User: The target is a homeodomain phBC6A51-type domain-containing protein from Bacillus, and the site is chemically mixed. Basic side chains crowd around an exposed aromatic ring, with uncharged polar groups and acids close by. A binder has to pair with the charges, cover the ring and still satisfy the polar edge. The binder here is a nanobody, numbered sequentially along its chain.
Target sequence: MSKQLTPKQRDFVTESFYRKRTGESYISIAESFGIDRRTLFTYRNCEEGQQIEKELRQALIHQSYEAIMETVIDKARLGSFQHAKLFMQVTGKLKGDEIQVKQENNIKENGVSSDLLAEIDALLKG
Starting nanobody sequence: QVQLVESGGGLAKPGGSLRLSCVATGTISSLNLMGWYRQAPGKDRELVAEIDNEGNINYADSVKGRFTISRDDAKNAVYLQMSDLKSEDTAVYYCNIYEVRTADGEIDTDDYWGQGTRVTVSS

The predicted pose of the binder on its target:
């Protein structure tokens, strides 16, 4: 087998990456391309296909990081201690041993921030 | 040499359950698609269910909601839990593993099949 994907085959990998994340199955995506699902699996999992998906994933994480940090900054500016702490930890303005200031877990008073916090924590630690 | 060993087939009554197991011996790439196919007498072999290395699952329409596929990568195993069995589920069930290996810029694929395990559903 060739070690390189054709431009069309690279487009299949790229488009399948985004469509899968909107909830489509790989079998449906492959069918729309006029190829077998195992053929799409091969394109996605060959060395070049894996590199394409890796680069797309990295770009998606970076875009998500920027959007999440804008929200964290907004909530910190509105007085959320948890978001201010997270912001300072992520930017290196606050070290773990220096977090001896009073903590108030205002999850209930700050609305839906707990779900976002959990998502941010998973991204930053993982 | 990779070999697939199926087990768990047999006789069941309508509405009954069976659990098929398939274990691969030997070394398999982590980039693989595991699945179950079936072939009724006089019919073509058809896909029943498949699960890839990331856990993406596909079921034939005729078994959705009744069958559950799962895998255990530590054991190189794939399973098919069959529930609410019907007479049309009568077939020989084959385990399949499709693997992709990439080395030195080459794309190699292999397609492994088990010997089959018979499932009979009769009243």
């Amino acid at each position: 087998m060739s070690k390189q994907l054709t431009p069309k085959q690279r487009d299949f990998v790229t488009e399948s990456f985004y469509r899968k994340r909107t909830g489509e199955s790989y079998i449906s995506i492959a069918e729309s391309f006029g190829i077998d699902r195992r053929t799409l699996f091969t394109y996605r999992n060959c060395e070049e296909g894996q590199q394409i998906e890796k680069e797309l994933r990295q770009a998606l994480i970076h875009q998500s990081y920027e959007a999440i940090m804008e929200t964290v900054i907004d909530k910190a500016r509105l007085g959320s201690f948890q978001h201010a702490k997270l912001f300072m930890q992520v930017t290196g303005k606050l070290k773990g041993d220096e977090i001896q200031v009073k903590q108030e877990n205002n999850i209930k008073e700050n609305g839906v921030s707990s779900d976002l916090l959990a998502e941010i924590d998973a991204l930053l630690k993982g | 040499q990779v070999q697939l060993v199926e087990s768990g087939g047999g006789l069941a009554k309508p509405g009954g359950s069976l659990r098929l197991s398939c274990v691969a011996t030997g070394t398999i790439s982590s980039l693989n698609l595991m699945g179950w196919y079936r072939q009724a007498p006089g019919k073509d072999r058809e896909l029943v269910a498949e699960i890839d290395n990331e856990g993406n699952i596909n079921y034939a329409d005729s078994v959705k909601g009744r069958f559950t596929i799962s895998r255990d990568d530590a054991k190189n195993a794939v399973y098919l839990q069959m529930s609410d069995l019907k007479s049309e589920d009568t077939a020989v069930y084959y385990c399949n593993i499709y693997e992709v290996r990439t080395a030195d810029g080459e794309i190699d694929t292999d397609d492994y099949w088990g010997q089959g395990t018979r499932v009979t559903v009769s009243s």
How does the starting design meet that problem?

Model: Largely with acids and greasy side chains. In the model, binder E50 (CDR2) forms a salt bridge with target R37, E54 (CDR2) with R44, and D111 (CDR3) with R38. Around target F41 sit binder L33 (CDR1), D52 (CDR2), and Y98 and V100 (CDR3). Binder N56 hydrogen-bonds to target K20, and L31 (CDR1) rests against target N45 and Q50. One awkward spot is E54, which also lies near target E53, a like charge. All of this is modelled: the labels of better and worse below come from computed interface scores, not from measured affinities, and whether any of these designs really binds is unknown.

User: Start with D52, in CDR2. What does the mutation D52P do?

Model: The D52P variant is predicted to bind worse than the parent sequence, so D52 stays. In the parent sequence, D52 lies against target F41; P52 scarcely meets that ring. The losses spread further: E54 no longer forms its salt bridge with target R44, and L31 lets go of N45 and Q50. A likely reason is that proline removes a negative charge from a strongly basic neighbourhood, though the model can't separate that from the wider losses.

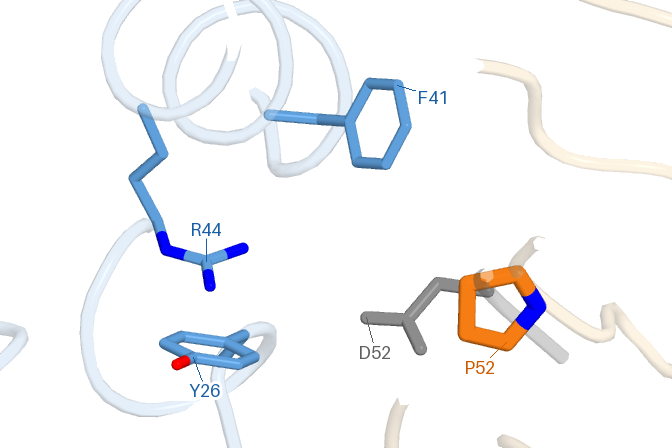
Close-up of D52P, with the old side chain in gray, the new one in orange and target residues Y26, F41 and R44 in blue. Here and below, any dashes link polar atoms that lie close in one sampled model; the description keeps to bonds found in a majority of the models.

User: Now E106, in CDR3. What happens when its charge is reversed by E106K?

Model: This mutation is predicted to stabilize the complex, and K106 is carried forward into the parent sequence. The contacts don't explain why. E106 only grazes target M1 and K3, near the start of the target chain, and K106 makes no lasting contact with the target at all. If anything, an acid beside K3 looks like the better charge match. The gain is best taken as a prediction without a visible cause, not as evidence of a new lysine contact.

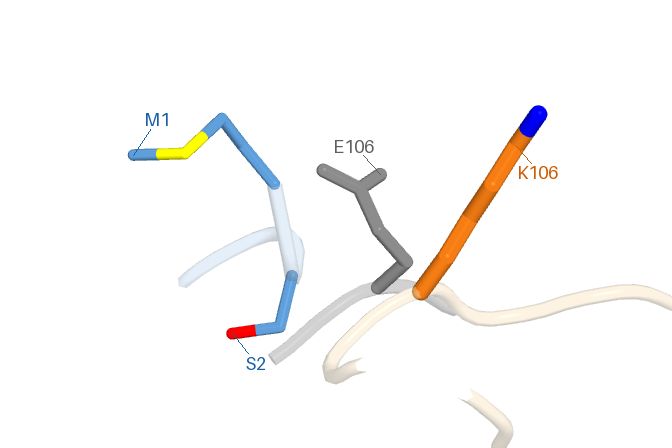
Close-up of E106K, with target residues M1 and S2.

User: D111 is near the end of CDR3. Suppose it becomes a large aromatic, D111Y?

Model: D111Y is predicted to bind worse, and the parent sequence keeps D111. The aspartate forms a salt bridge with target R38, whereas Y111 finds no stable partner on the target. Other hydrogen bonds disappear too: those from binder Y37 and N96 to R38, and the one from N56 to target K20. The probable reason is simple: tyrosine has no negative charge to offer the arginine.

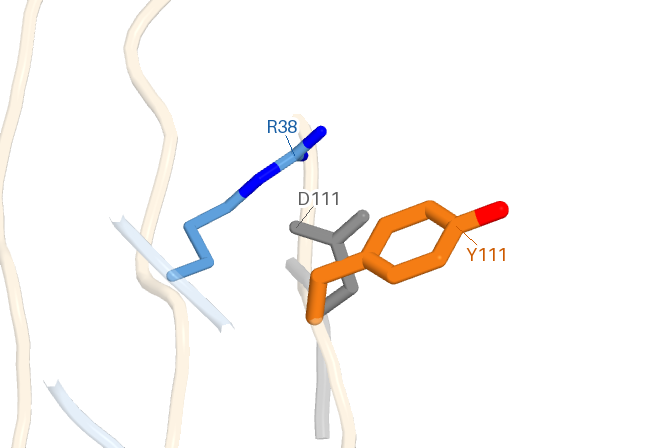
Close-up of D111Y, with target residue R38.

User: Turn to CDR1. N32 and aspartate are similar in size, so what does N32D do?

Model: Its predicted effect is large and unfavourable: the variant is expected to bind far worse, and N32 remains. In the parent sequence, N32 makes only slight contact with target F41. With D32, the model doesn't settle on a trustworthy placement of the nanobody, so there are no reliable new contacts to compare. The mutation adds a negative charge, but nothing here shows how that would upset the complex.

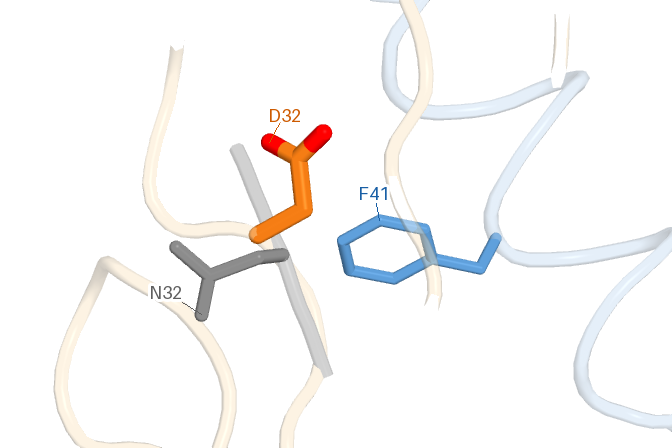
Close-up of N32D, with target residue F41.

User: L33 is also in CDR1. What about L33I, which only rearranges the same number of carbons?

Model: The prediction barely moves: the L33I variant is expected to bind about as well as the parent sequence, which is kept. Both leucine and isoleucine cover target F41. Binder V100 loses its contact with target N45, at no clear cost. The two side chains are equally greasy and similar in bulk, which probably explains the tie.

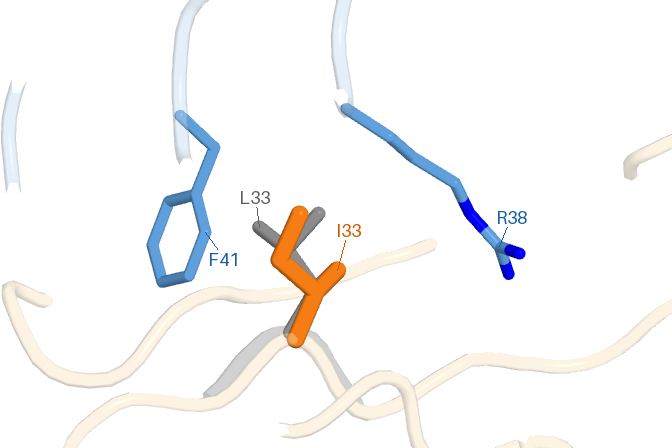
Close-up of L33I, with target residues R38 and F41.

User: And L33V, one carbon smaller?

Model: That one is predicted to destabilize the complex severely, so L33 stays. The nanobody takes up a different pose, in which V33 lies against target R37 instead of F41. Valine is still hydrophobic, so greasiness alone doesn't seem to be enough. Its smaller bulk may cover the ring less well, but because the whole pose changes, that remains a tentative reading.

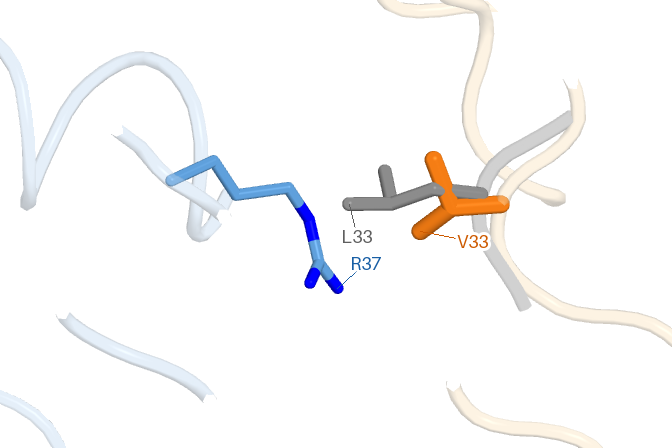
Close-up of L33V, with the old binder laid onto the new pose and target residue R37 shown.

User: Back to D111. What if it becomes leucine, D111L, greasy but not aromatic?

Model: D111L is predicted to bind worse than the parent sequence and isn't adopted. The salt bridge from D111 to target R38 is gone, and L111 merely brushes that arginine. L33 picks up a contact with R38, while N56 loses its hydrogen bond to target K20. As with tyrosine, the likely problem is that the new side chain can't answer the arginine's charge.

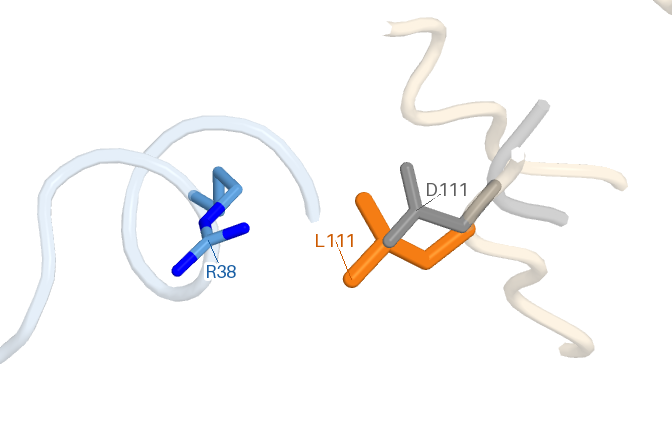
Close-up of D111L, with target residue R38.

User: Next, L31 in CDR1. What does a long, charged side chain do there, as in L31R?

Model: The L31R variant is predicted to bind better, and R31 joins K106 in the parent sequence. Just before this change, L31 rests against target N45. R31 keeps that contact, extends to Q50, and hydrogen-bonds to both residues. Elsewhere, binder T102 gains a hydrogen bond to target Q4. The inference is that a long polar side chain suits this polar edge better than a greasy one, which can't hydrogen-bond through its side chain.

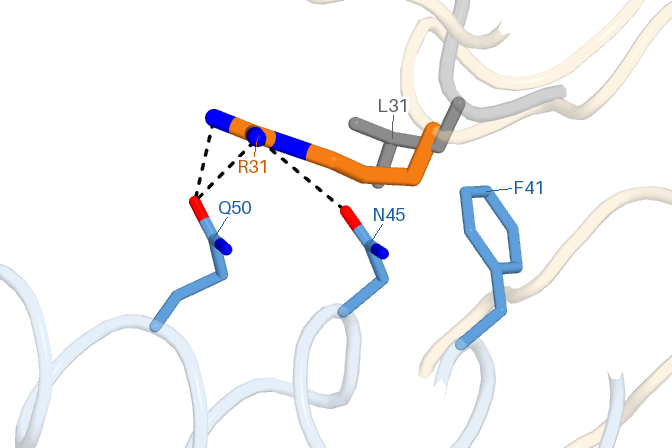
Close-up of L31R, with target residues F41, N45 and Q50.

User: Y98 is in CDR3. How much does its hydroxyl matter, judging by Y98F?

Model: Little, by this prediction: Y98F is expected to bind about equally well, and the parent sequence retains Y98. Tyrosine lies against target R38 and F41 and hydrogen-bonds to T42. Phenylalanine loses that hydrogen bond but keeps both packing contacts. The shared aromatic ring probably does most of the work here.

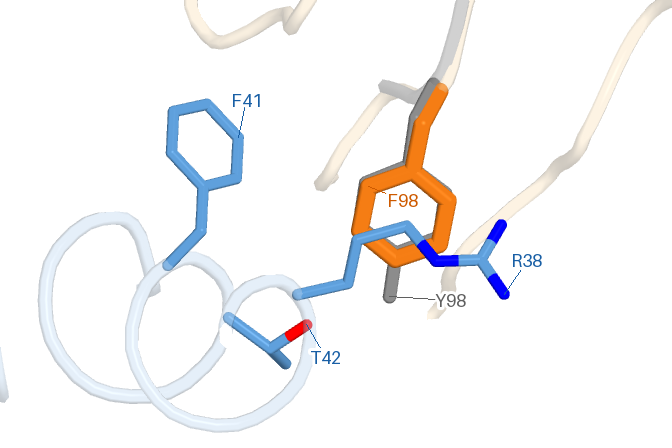
Close-up of Y98F, with target residues R38, F41 and T42.

User: In CDR2, what does N58H do?

Model: It leaves predicted binding essentially unchanged, and N58 is kept. Asparagine and histidine both rest against target I27, and no other contact is reported to shift. Neither seems to offer this greasy residue anything the other lacks.

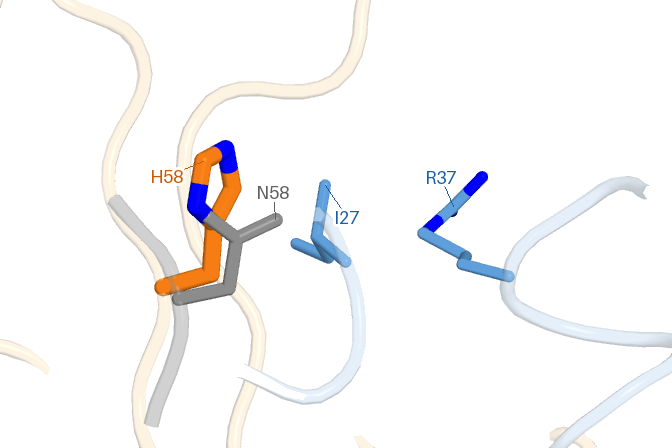
Close-up of N58H, with target residues I27 and R37.

User: D52 again, this time with a greasy replacement of fair size, D52L?

Model: The D52L variant is predicted to bind far worse, so D52 stays once more. This isn't for want of contact with the ring, because L52 still packs against target F41. What disappears is the salt bridge between binder E54 and target R44, along with E54's close approach to target E53. Proline at this position also costs the E54 salt bridge. Both replacements remove the acid, so a negative charge at 52 may help in this basic setting.

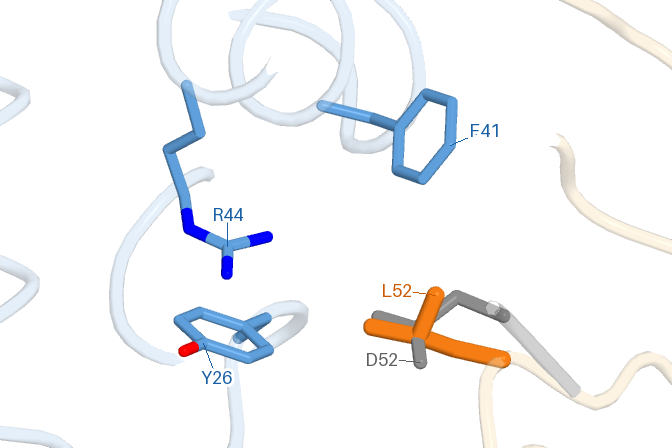
Close-up of D52L, with target residues Y26, F41 and R44.

User: For D111, what about D111N, which keeps the shape but drops the charge?

Model: D111N is predicted to hold the complex about as well as the parent sequence, which keeps D111. The salt bridge to target R38 becomes a hydrogen bond to the same residue. Set beside tyrosine and leucine, this suggests that a full charge isn't essential, as long as a compact polar side chain still engages R38.

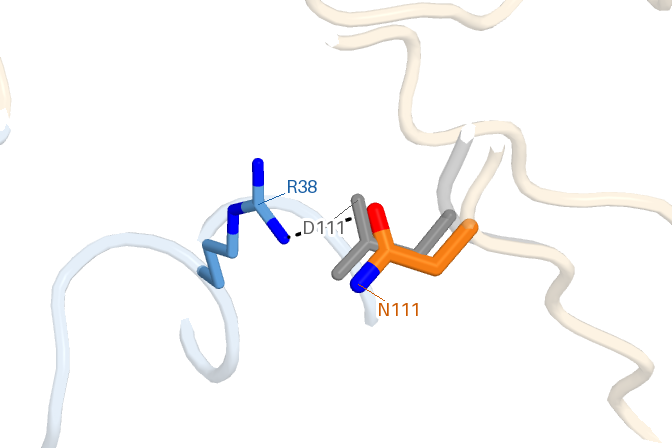
Close-up of D111N, with target residue R38.

User: And a larger aromatic at 58, N58Y?

Model: Again there is no real difference in predicted binding, and N58 remains. Y58 touches target I27, just as asparagine and histidine do. The extra aromatic surface brings no additional reported contact, which fits the flat result.

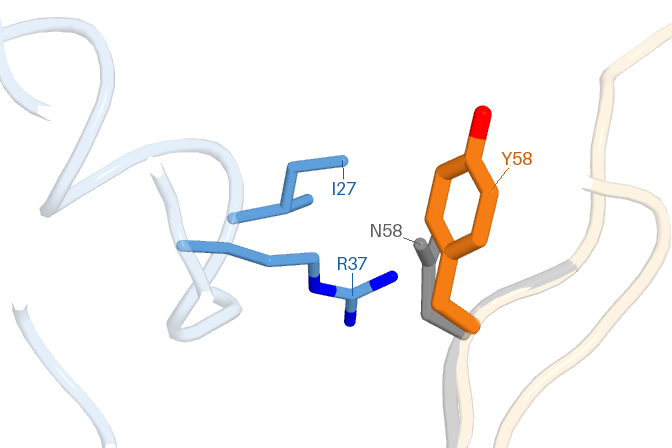
Close-up of N58Y, with target residues I27 and R37.

User: The parent sequence now has R31 beside position 32. What does N32D do in this setting?

Model: Here N32D is predicted to bind about as well as the parent sequence, a sharp contrast with the same mutation beside L31. N32 is still kept. Both N32 and D32 touch target F41 only lightly. The neighbouring positive charge of R31 may offset the new acid, but the contacts don't demonstrate it. The safer lesson is that a mutation's predicted effect can depend on the sequence around it.

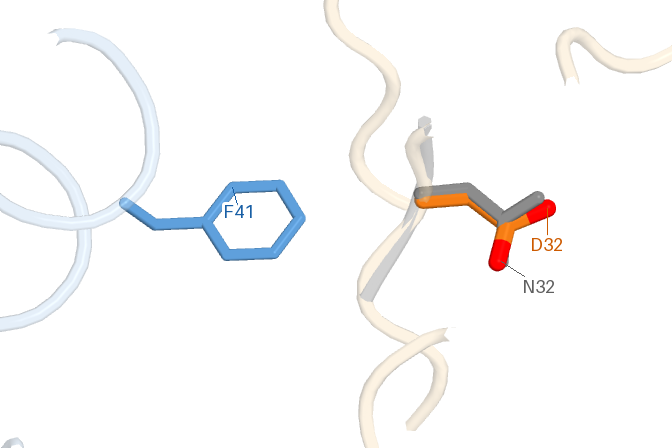
Close-up of N32D in the parent sequence carrying R31, with target residue F41.

User: Finally, position 31 once more: what does R31T do, with a short polar side chain?

Model: R31T is predicted to destabilize the complex relative to the parent sequence, so R31 stays. The arginine's hydrogen bonds to target N45 and Q50 vanish, and T31 only skims those residues and F41. Three more hydrogen bonds go as well: Y37 to R38, N56 to K20 and T102 to Q4. Threonine is polar but short, so reach probably matters here alongside polarity.

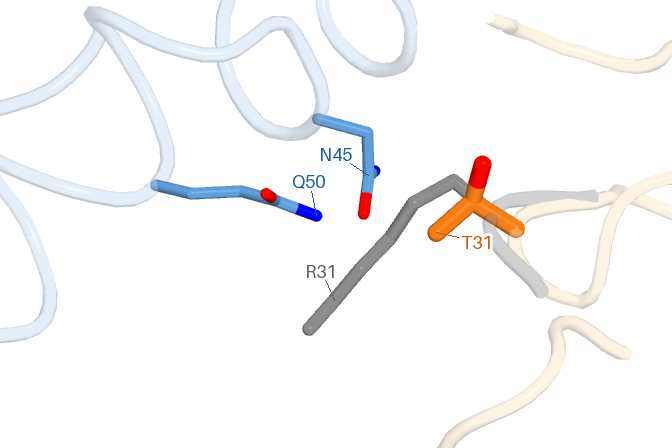
Close-up of R31T, with target residues N45 and Q50.

User: Which sequence is the overall best, then?

Model: It is the starting design with two mutations, E106K and L31R. Together they are predicted to bind better than the start, with moderate confidence in the modelled interface.
Final nanobody sequence: QVQLVESGGGLAKPGGSLRLSCVATGTISSRNLMGWYRQAPGKDRELVAEIDNEGNINYADSVKGRFTISRDDAKNAVYLQMSDLKSEDTAVYYCNIYEVRTADGKIDTDDYWGQGTRVTVSS

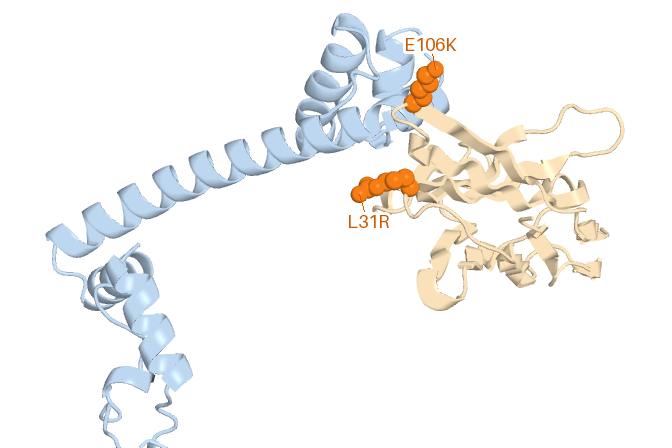
The whole final complex, with the target in pale blue, the binder in pale orange and the side chains that differ from the start, R31 and K106, as orange spheres.

User: What does this target want from a binder?

Model: The predictions favor matching each part of the surface with its own chemistry. Against target R38, position 111 needs a compact polar side chain: aspartate or asparagine serves, while leucine and tyrosine do not. Around F41, position 33 wants the bulk of leucine or isoleucine, not valine, and position 98 wants an aromatic ring, with or without the hydroxyl. Position 52 is best left as aspartate; proline and leucine both fare worse, and both lose the E54 contact with R44.

At the polar edge formed by N45 and Q50, position 31 favors a long side chain that can hydrogen-bond. Arginine is predicted to beat both leucine and threonine there. Position 58 is tolerant: asparagine, histidine and tyrosine all rest against I27 with similar results. Position 32 depends on its surroundings, so aspartate there is a risk without R31. Lysine at 106 is favored, but for no reason the contacts reveal.

E50, paired with R37, and E54, paired with R44, look important in the model, but neither is varied here, so their value is inferred from contacts alone. Above all, the predictions caution against trading a polar partner of an arginine for a greasy side chain, and against judging a mutation only by whether it still touches the target.